# Swapping residues in a nanobody against UreE

The target is the urease accessory protein UreE from Ruminococcus, possibly a single domain of it: MIAEKVIGNLAEITPSVELDTVKLDWFEAEKKRIRKTTTGGRDIGIAIDETLKDGDVIYLDDQLCVAVKLTSCPLLKIKVHTMQEMGRLCFEIGNRHLSLKISEDNVLIPHDAPTEKHLKNLGFSCESVIGRFDDFIVCKAHGHDHGHSHAHSHEHSHERS

The starting nanobody, numbered sequentially along its chain like the target, is: QVQLVESGGGLVQAGGSLRLSCAASGFTFRNSPMAWYRQAPGKQRELVAAIRADGPAEYADFVKGRFTISRGNAKNTVYLQMNSLSVEDTAVYYCATKMLLPGGGVSEYWGQGTQVTVSS

All structures and outcomes described here are computed predictions, and none comes from a binding experiment.

(1) S32L and P33K, both in the nanobody's CDR1, together give a large predicted loss against the starting design, our first parent. In that parent, S32 rests against target T14 and hydrogen-bonds to it, while P33 lies on target A11, E12 and I13. The variant cannot be placed reliably on the target, so its contacts are unknown. A bulkier leucine and a long, charged lysine may fit poorly against this loop, but their effects cannot be separated here. Neither swap is kept.

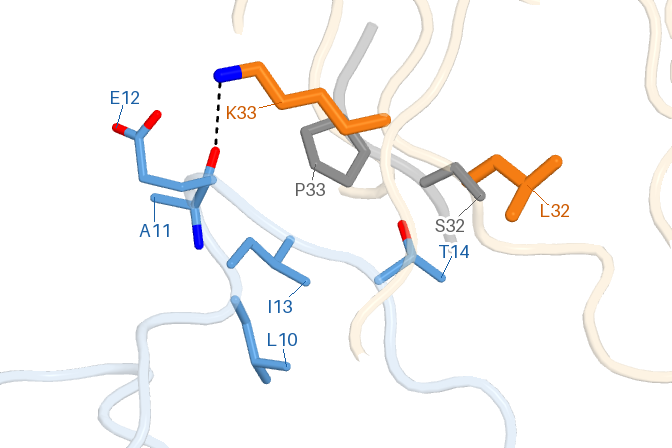
Nanobody swaps S32L and P33K beside target L10 to T14, with old side chains in gray, new ones in orange and target residues in blue. In every panel, a dashed line is a polar contact in that particular model; some don't hold up in repeat predictions, and the text doesn't count them.

(2) M99Q and L100M, in CDR3, are predicted to be severely damaging. The parent's M99 touches target T14 and S16. Its L100 sits among the hydrophobic target residues I7, I13, V57 and L60, and forms backbone-to-backbone hydrogen bonds with target T14 and S16. No dependable binding position emerges for the variant. Flexible methionine may fill the hydrophobic patch less well than branched leucine, though the polar glutamine could also be responsible. The parent stays.

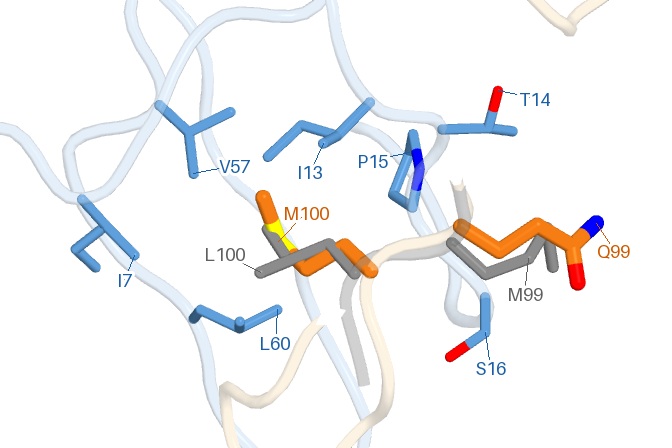
Nanobody swaps M99Q and L100M with target I7, I13 to S16, V57 and L60.

(3) V106T, in CDR3, is predicted to be tolerated, with no clear change. Valine lies against target I13, whereas threonine, similar in shape but with a hydroxyl in place of a methyl, only grazes it. Elsewhere, nanobody D54 gains a salt bridge to target R132 but also approaches the like-charged target D54. These changes may offset one another, or each may matter little. The swap is not carried forward.

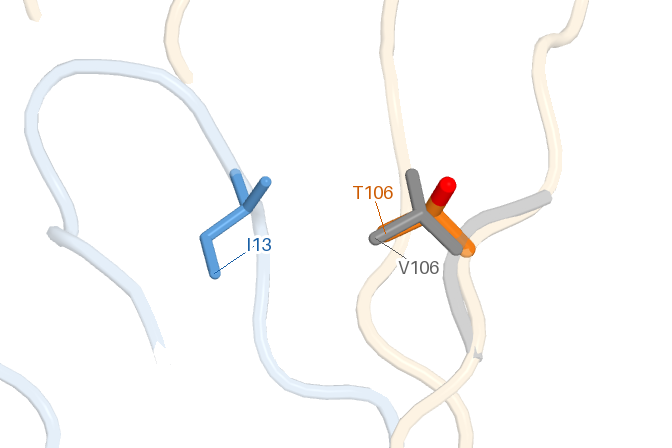
Nanobody swap V106T next to target I13.

(4) With M99Q alone, the nanobody is predicted to bind more weakly. Methionine offers a nonpolar surface to target T14 and S16, and glutamine replaces it with an amide that needs hydrogen-bond partners if buried. That is a plausible cost, although the variant's placement is too uncertain to check it. The loss is smaller than in variant 2, which suggests that L100M adds harm of its own there. The parent keeps M99.

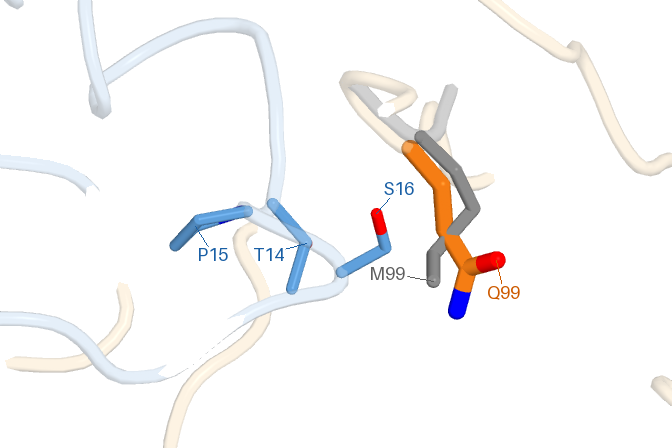
Nanobody swap M99Q with target T14, P15 and S16.

(5) S32N, in CDR1, brings a large predicted loss. The parent's small serine fits against target T14 and hydrogen-bonds to it, but with asparagine the complex has no trustworthy arrangement. Asparagine can also form hydrogen bonds, so polarity alone does not seem sufficient. Size or local geometry probably matters, and the swap is dropped.

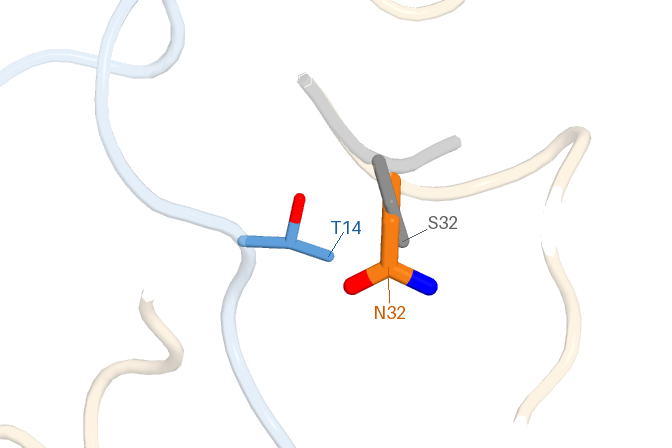
Nanobody swap S32N beside target T14.

(6) K98N, in CDR3, leaves predicted binding about the same. Like lysine, asparagine touches target I13 and pairs its backbone with that of target T14. It adds hydrogen bonds to the backbone of target E12 and to T14, while nanobody D54 moves near the negative target D54. Extra hydrogen bonds need not help, since polar groups give up bonds to water to make them. The parent retains K98.

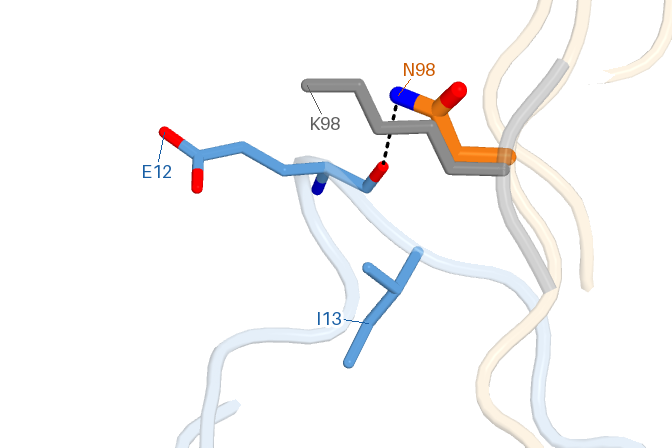
Nanobody swap K98N with target E12 and I13.

(7) M99I and L101Y, both in CDR3, produce a predicted gain. Isoleucine lies against target S16, where methionine touches both T14 and S16. At position 101, leucine only brushes target S16 and L60, whereas tyrosine settles against S16. Nanobody P102 also gains contact with target D61. The branched isoleucine and broad aromatic ring may seat CDR3 more firmly along the target loop, but neither swap can be credited alone. This variant becomes the parent.

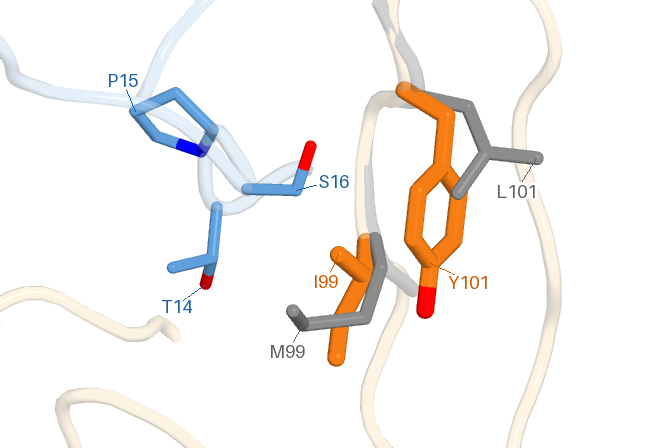
Nanobody swaps M99I and L101Y with target T14, P15 and S16.

(8) With P33I, in CDR1, the nanobody is predicted to bind more tightly than the new parent. Isoleucine keeps proline's contacts with target A11, E12 and I13 and adds a hydrogen bond from its backbone to target T14. Proline lacks a backbone NH, so a likely explanation is that the swap supplies a donor while preserving a nonpolar side chain. Nanobody N31 now meets target P15 and L19, and nanobody D54 forms a salt bridge with target K69. Nanobody S32 loses its hydrogen bond to T14, so that bond appears dispensable here. P33I joins M99I and L101Y in the parent.

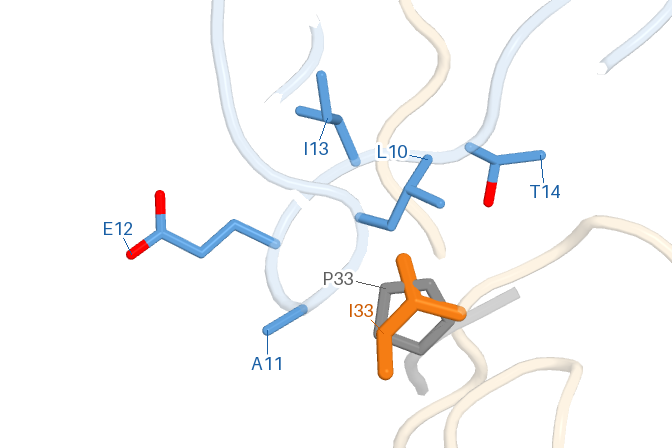
Nanobody swap P33I alongside target L10 to T14.

(9) P56E, in CDR2, is predicted to be neutral. Proline has no lasting contact with the target, while glutamate reaches target R132 to form a salt bridge. The charges are complementary, but ion pairs exposed to water often contribute little, which may be the case here. The swap is not adopted.

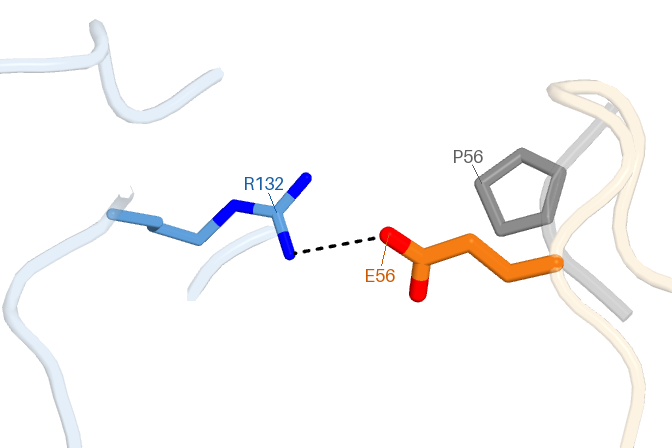
Nanobody swap P56E with target R132.

(10) I33V in CDR1 and R52T in CDR2 make no clear difference to predicted binding. Valine preserves the contacts with target A11, E12 and I13 and the backbone hydrogen bond to T14, consistent with either branched nonpolar residue serving at position 33. Threonine still touches target A11 but gives up arginine's salt bridge to target D54. Nanobody I99 also loses a contact with target T14 that it has in the current parent. The salt bridge looks nonessential, although the swaps could be compensating for each other. The parent is unchanged.

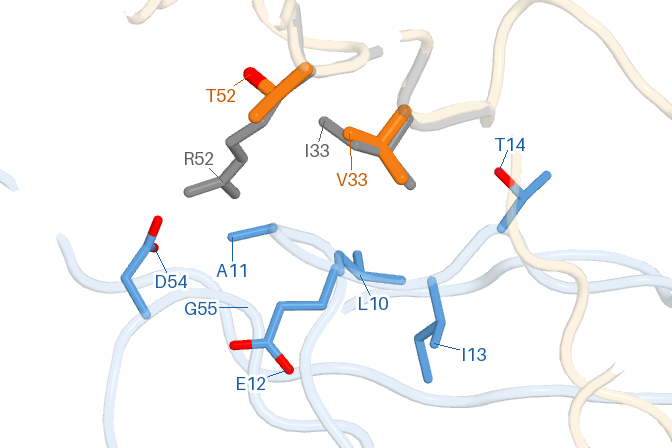
Nanobody swaps I33V and R52T with target L10 to T14, D54 and G55.

(11) S32A in CDR1, combined with G104R in CDR3, is predicted to be strongly damaging. Alanine still lies against target T14. Glycine 104 skims target L60, and the arginine replacing it finds no stable partner. Nanobody P102 gains contact with target L60, but nanobody N31 leaves target P15 and nanobody T97 loses its hydrogen bond to target T14. Removing the serine hydroxyl may disturb the fit around T14 and P15, though this variant alone cannot exclude an effect of the arginine. Both swaps are discarded.

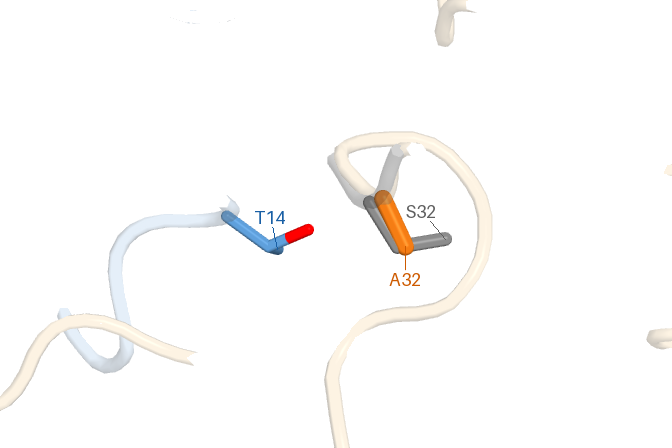
Nanobody swap S32A beside target T14.

(12) T28I, in CDR1, yields neither a predicted gain nor a loss. Threonine makes only glancing contact with target T14, whereas isoleucine rests on target V17, and nanobody R30 gains a salt bridge to target E18. Both new pairings are chemically sensible, so the contacts do not explain the lack of benefit. The parent keeps T28.

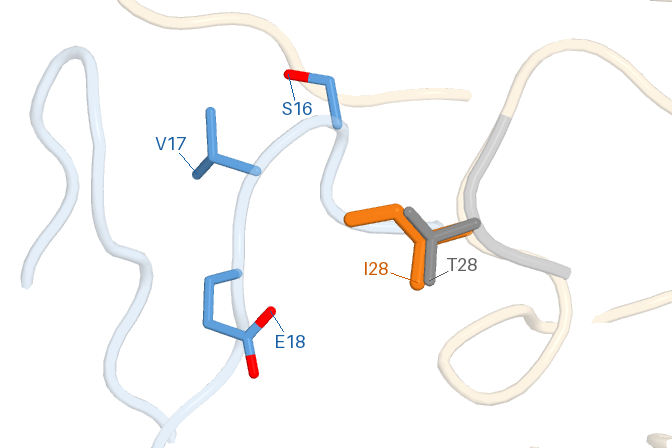
Nanobody swap T28I with target S16, V17 and E18.

(13) E58K in CDR2 and G104R in CDR3 are together predicted to be tolerated. Position 58 has no persistent target contact with either charge. As in variant 11, R104 gives up glycine's faint touch on target L60 without finding a partner, and nanobody P102 comes to rest on L60. Because G104R causes no evident harm here, S32A becomes the likelier source of that earlier loss. Neither swap is taken forward.

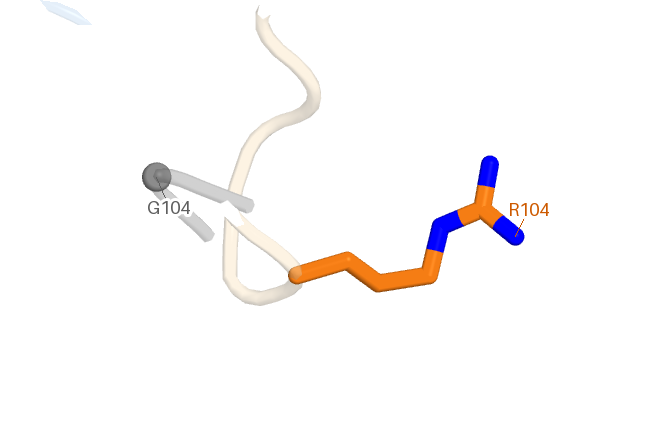
Nanobody swap G104R, with the parent overlaid on the variant's pose and no target residue near enough to draw.

(14) D54E, in the nanobody's CDR2, leaves the prediction essentially level. Aspartate and glutamate each form a salt bridge with target K69. The flexible lysine can probably accommodate the extra methylene, so either acid serves. The parent retains aspartate.

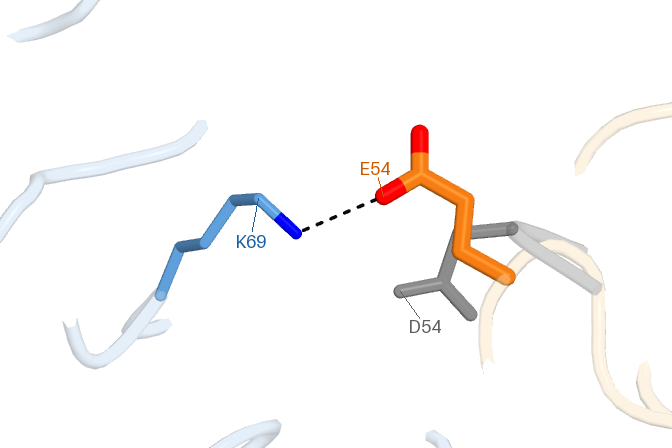
Nanobody swap D54E with target K69.

(15) With F27Y and N31S, both in CDR1, the nanobody is predicted to bind much more weakly. Phenylalanine has only a marginal contact with target T14, and tyrosine makes no steady one. Asparagine lies against target P15 and L19, while the shorter serine merely brushes T14 and P15. The salt bridge from nanobody D54 to target K69 disappears, as does the contact of nanobody I99 with target T14. Lost reach at position 31 is a reasonable explanation, but tyrosine could also alter the shape of CDR1. The parent stays as it is.

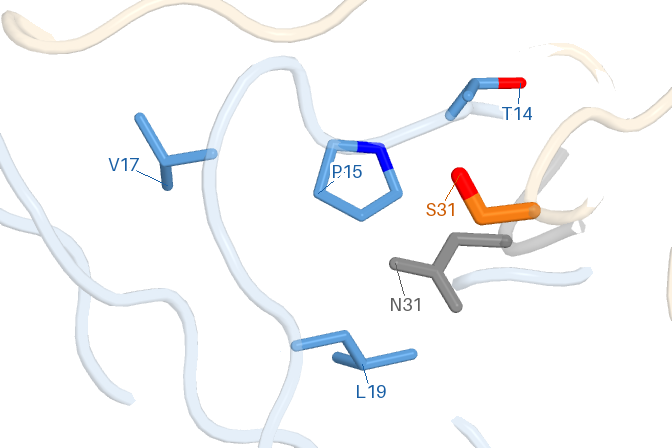
Nanobody swap N31S with target T14, P15, V17 and L19.

(16) E58K on its own is predicted to be neutral. Neither glutamate nor lysine engages the target consistently from this CDR2 position, which probably explains why reversing the charge matters so little. It is therefore unlikely that E58K hides a large penalty from G104R in variant 13. The swap is not kept.

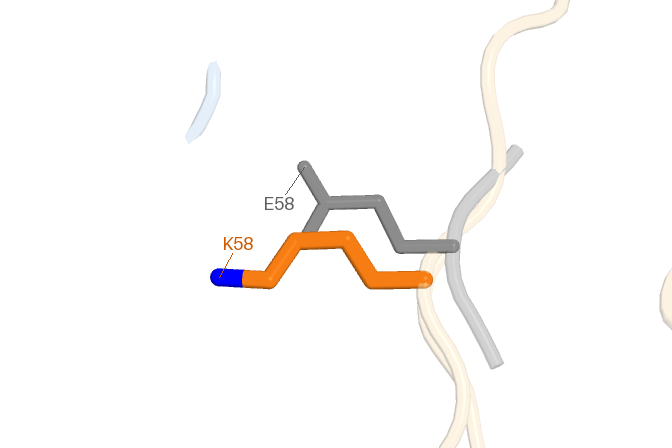
Nanobody swap E58K, with no target residue close enough to draw.

The best design overall is variant 8, which carries P33I, M99I and L101Y: QVQLVESGGGLVQAGGSLRLSCAASGFTFRNSIMAWYRQAPGKQRELVAAIRADGPAEYADFVKGRFTISRGNAKNTVYLQMNSLSVEDTAVYYCATKILYPGGGVSEYWGQGTQVTVSS

It shows a large predicted gain over the starting nanobody, and its interface is modelled with moderate confidence.

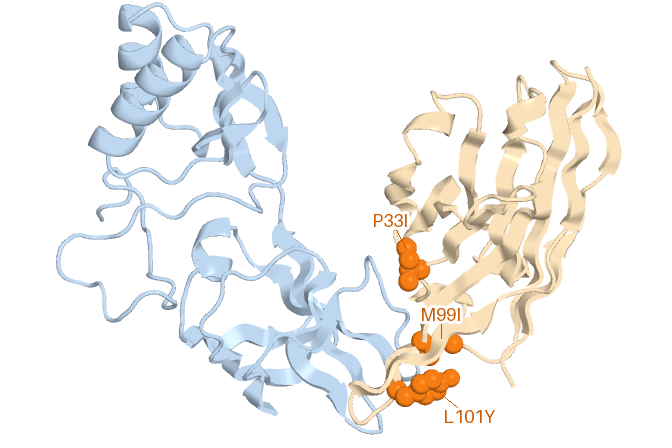
The whole final complex, with the target in pale blue, the nanobody in pale orange and the side chains from P33I, M99I and L101Y as orange spheres.

Against this target, the predictions favor a binder that grips the loop from A11 to S16 with backbone hydrogen bonds and closely fitting, mostly nonpolar side chains. Target T14 is central, hydrogen-bonding with nanobody I33, T97, K98 and L100. In CDR1, the favored residue at position 33 is branched and nonpolar with a free backbone NH: isoleucine, or probably valine. Serine is best retained at 32, since every variant that replaces it has a large predicted loss, although only S32N is tested alone. N31, which covers target P15 and L19, is worth keeping together with F27.

In CDR3, the predictions favor leucine at 100, against target I7, I13 and L60, flanked by the pairing of isoleucine at 99 and tyrosine at 101 over target S16. They argue against glutamine at 99, especially with methionine at 100, just as they argue against leucine at 32 combined with lysine at 33. Variants that add or remove a salt bridge while preserving this core change little, so the predictions favor fitting the target loop closely over adding charges around it.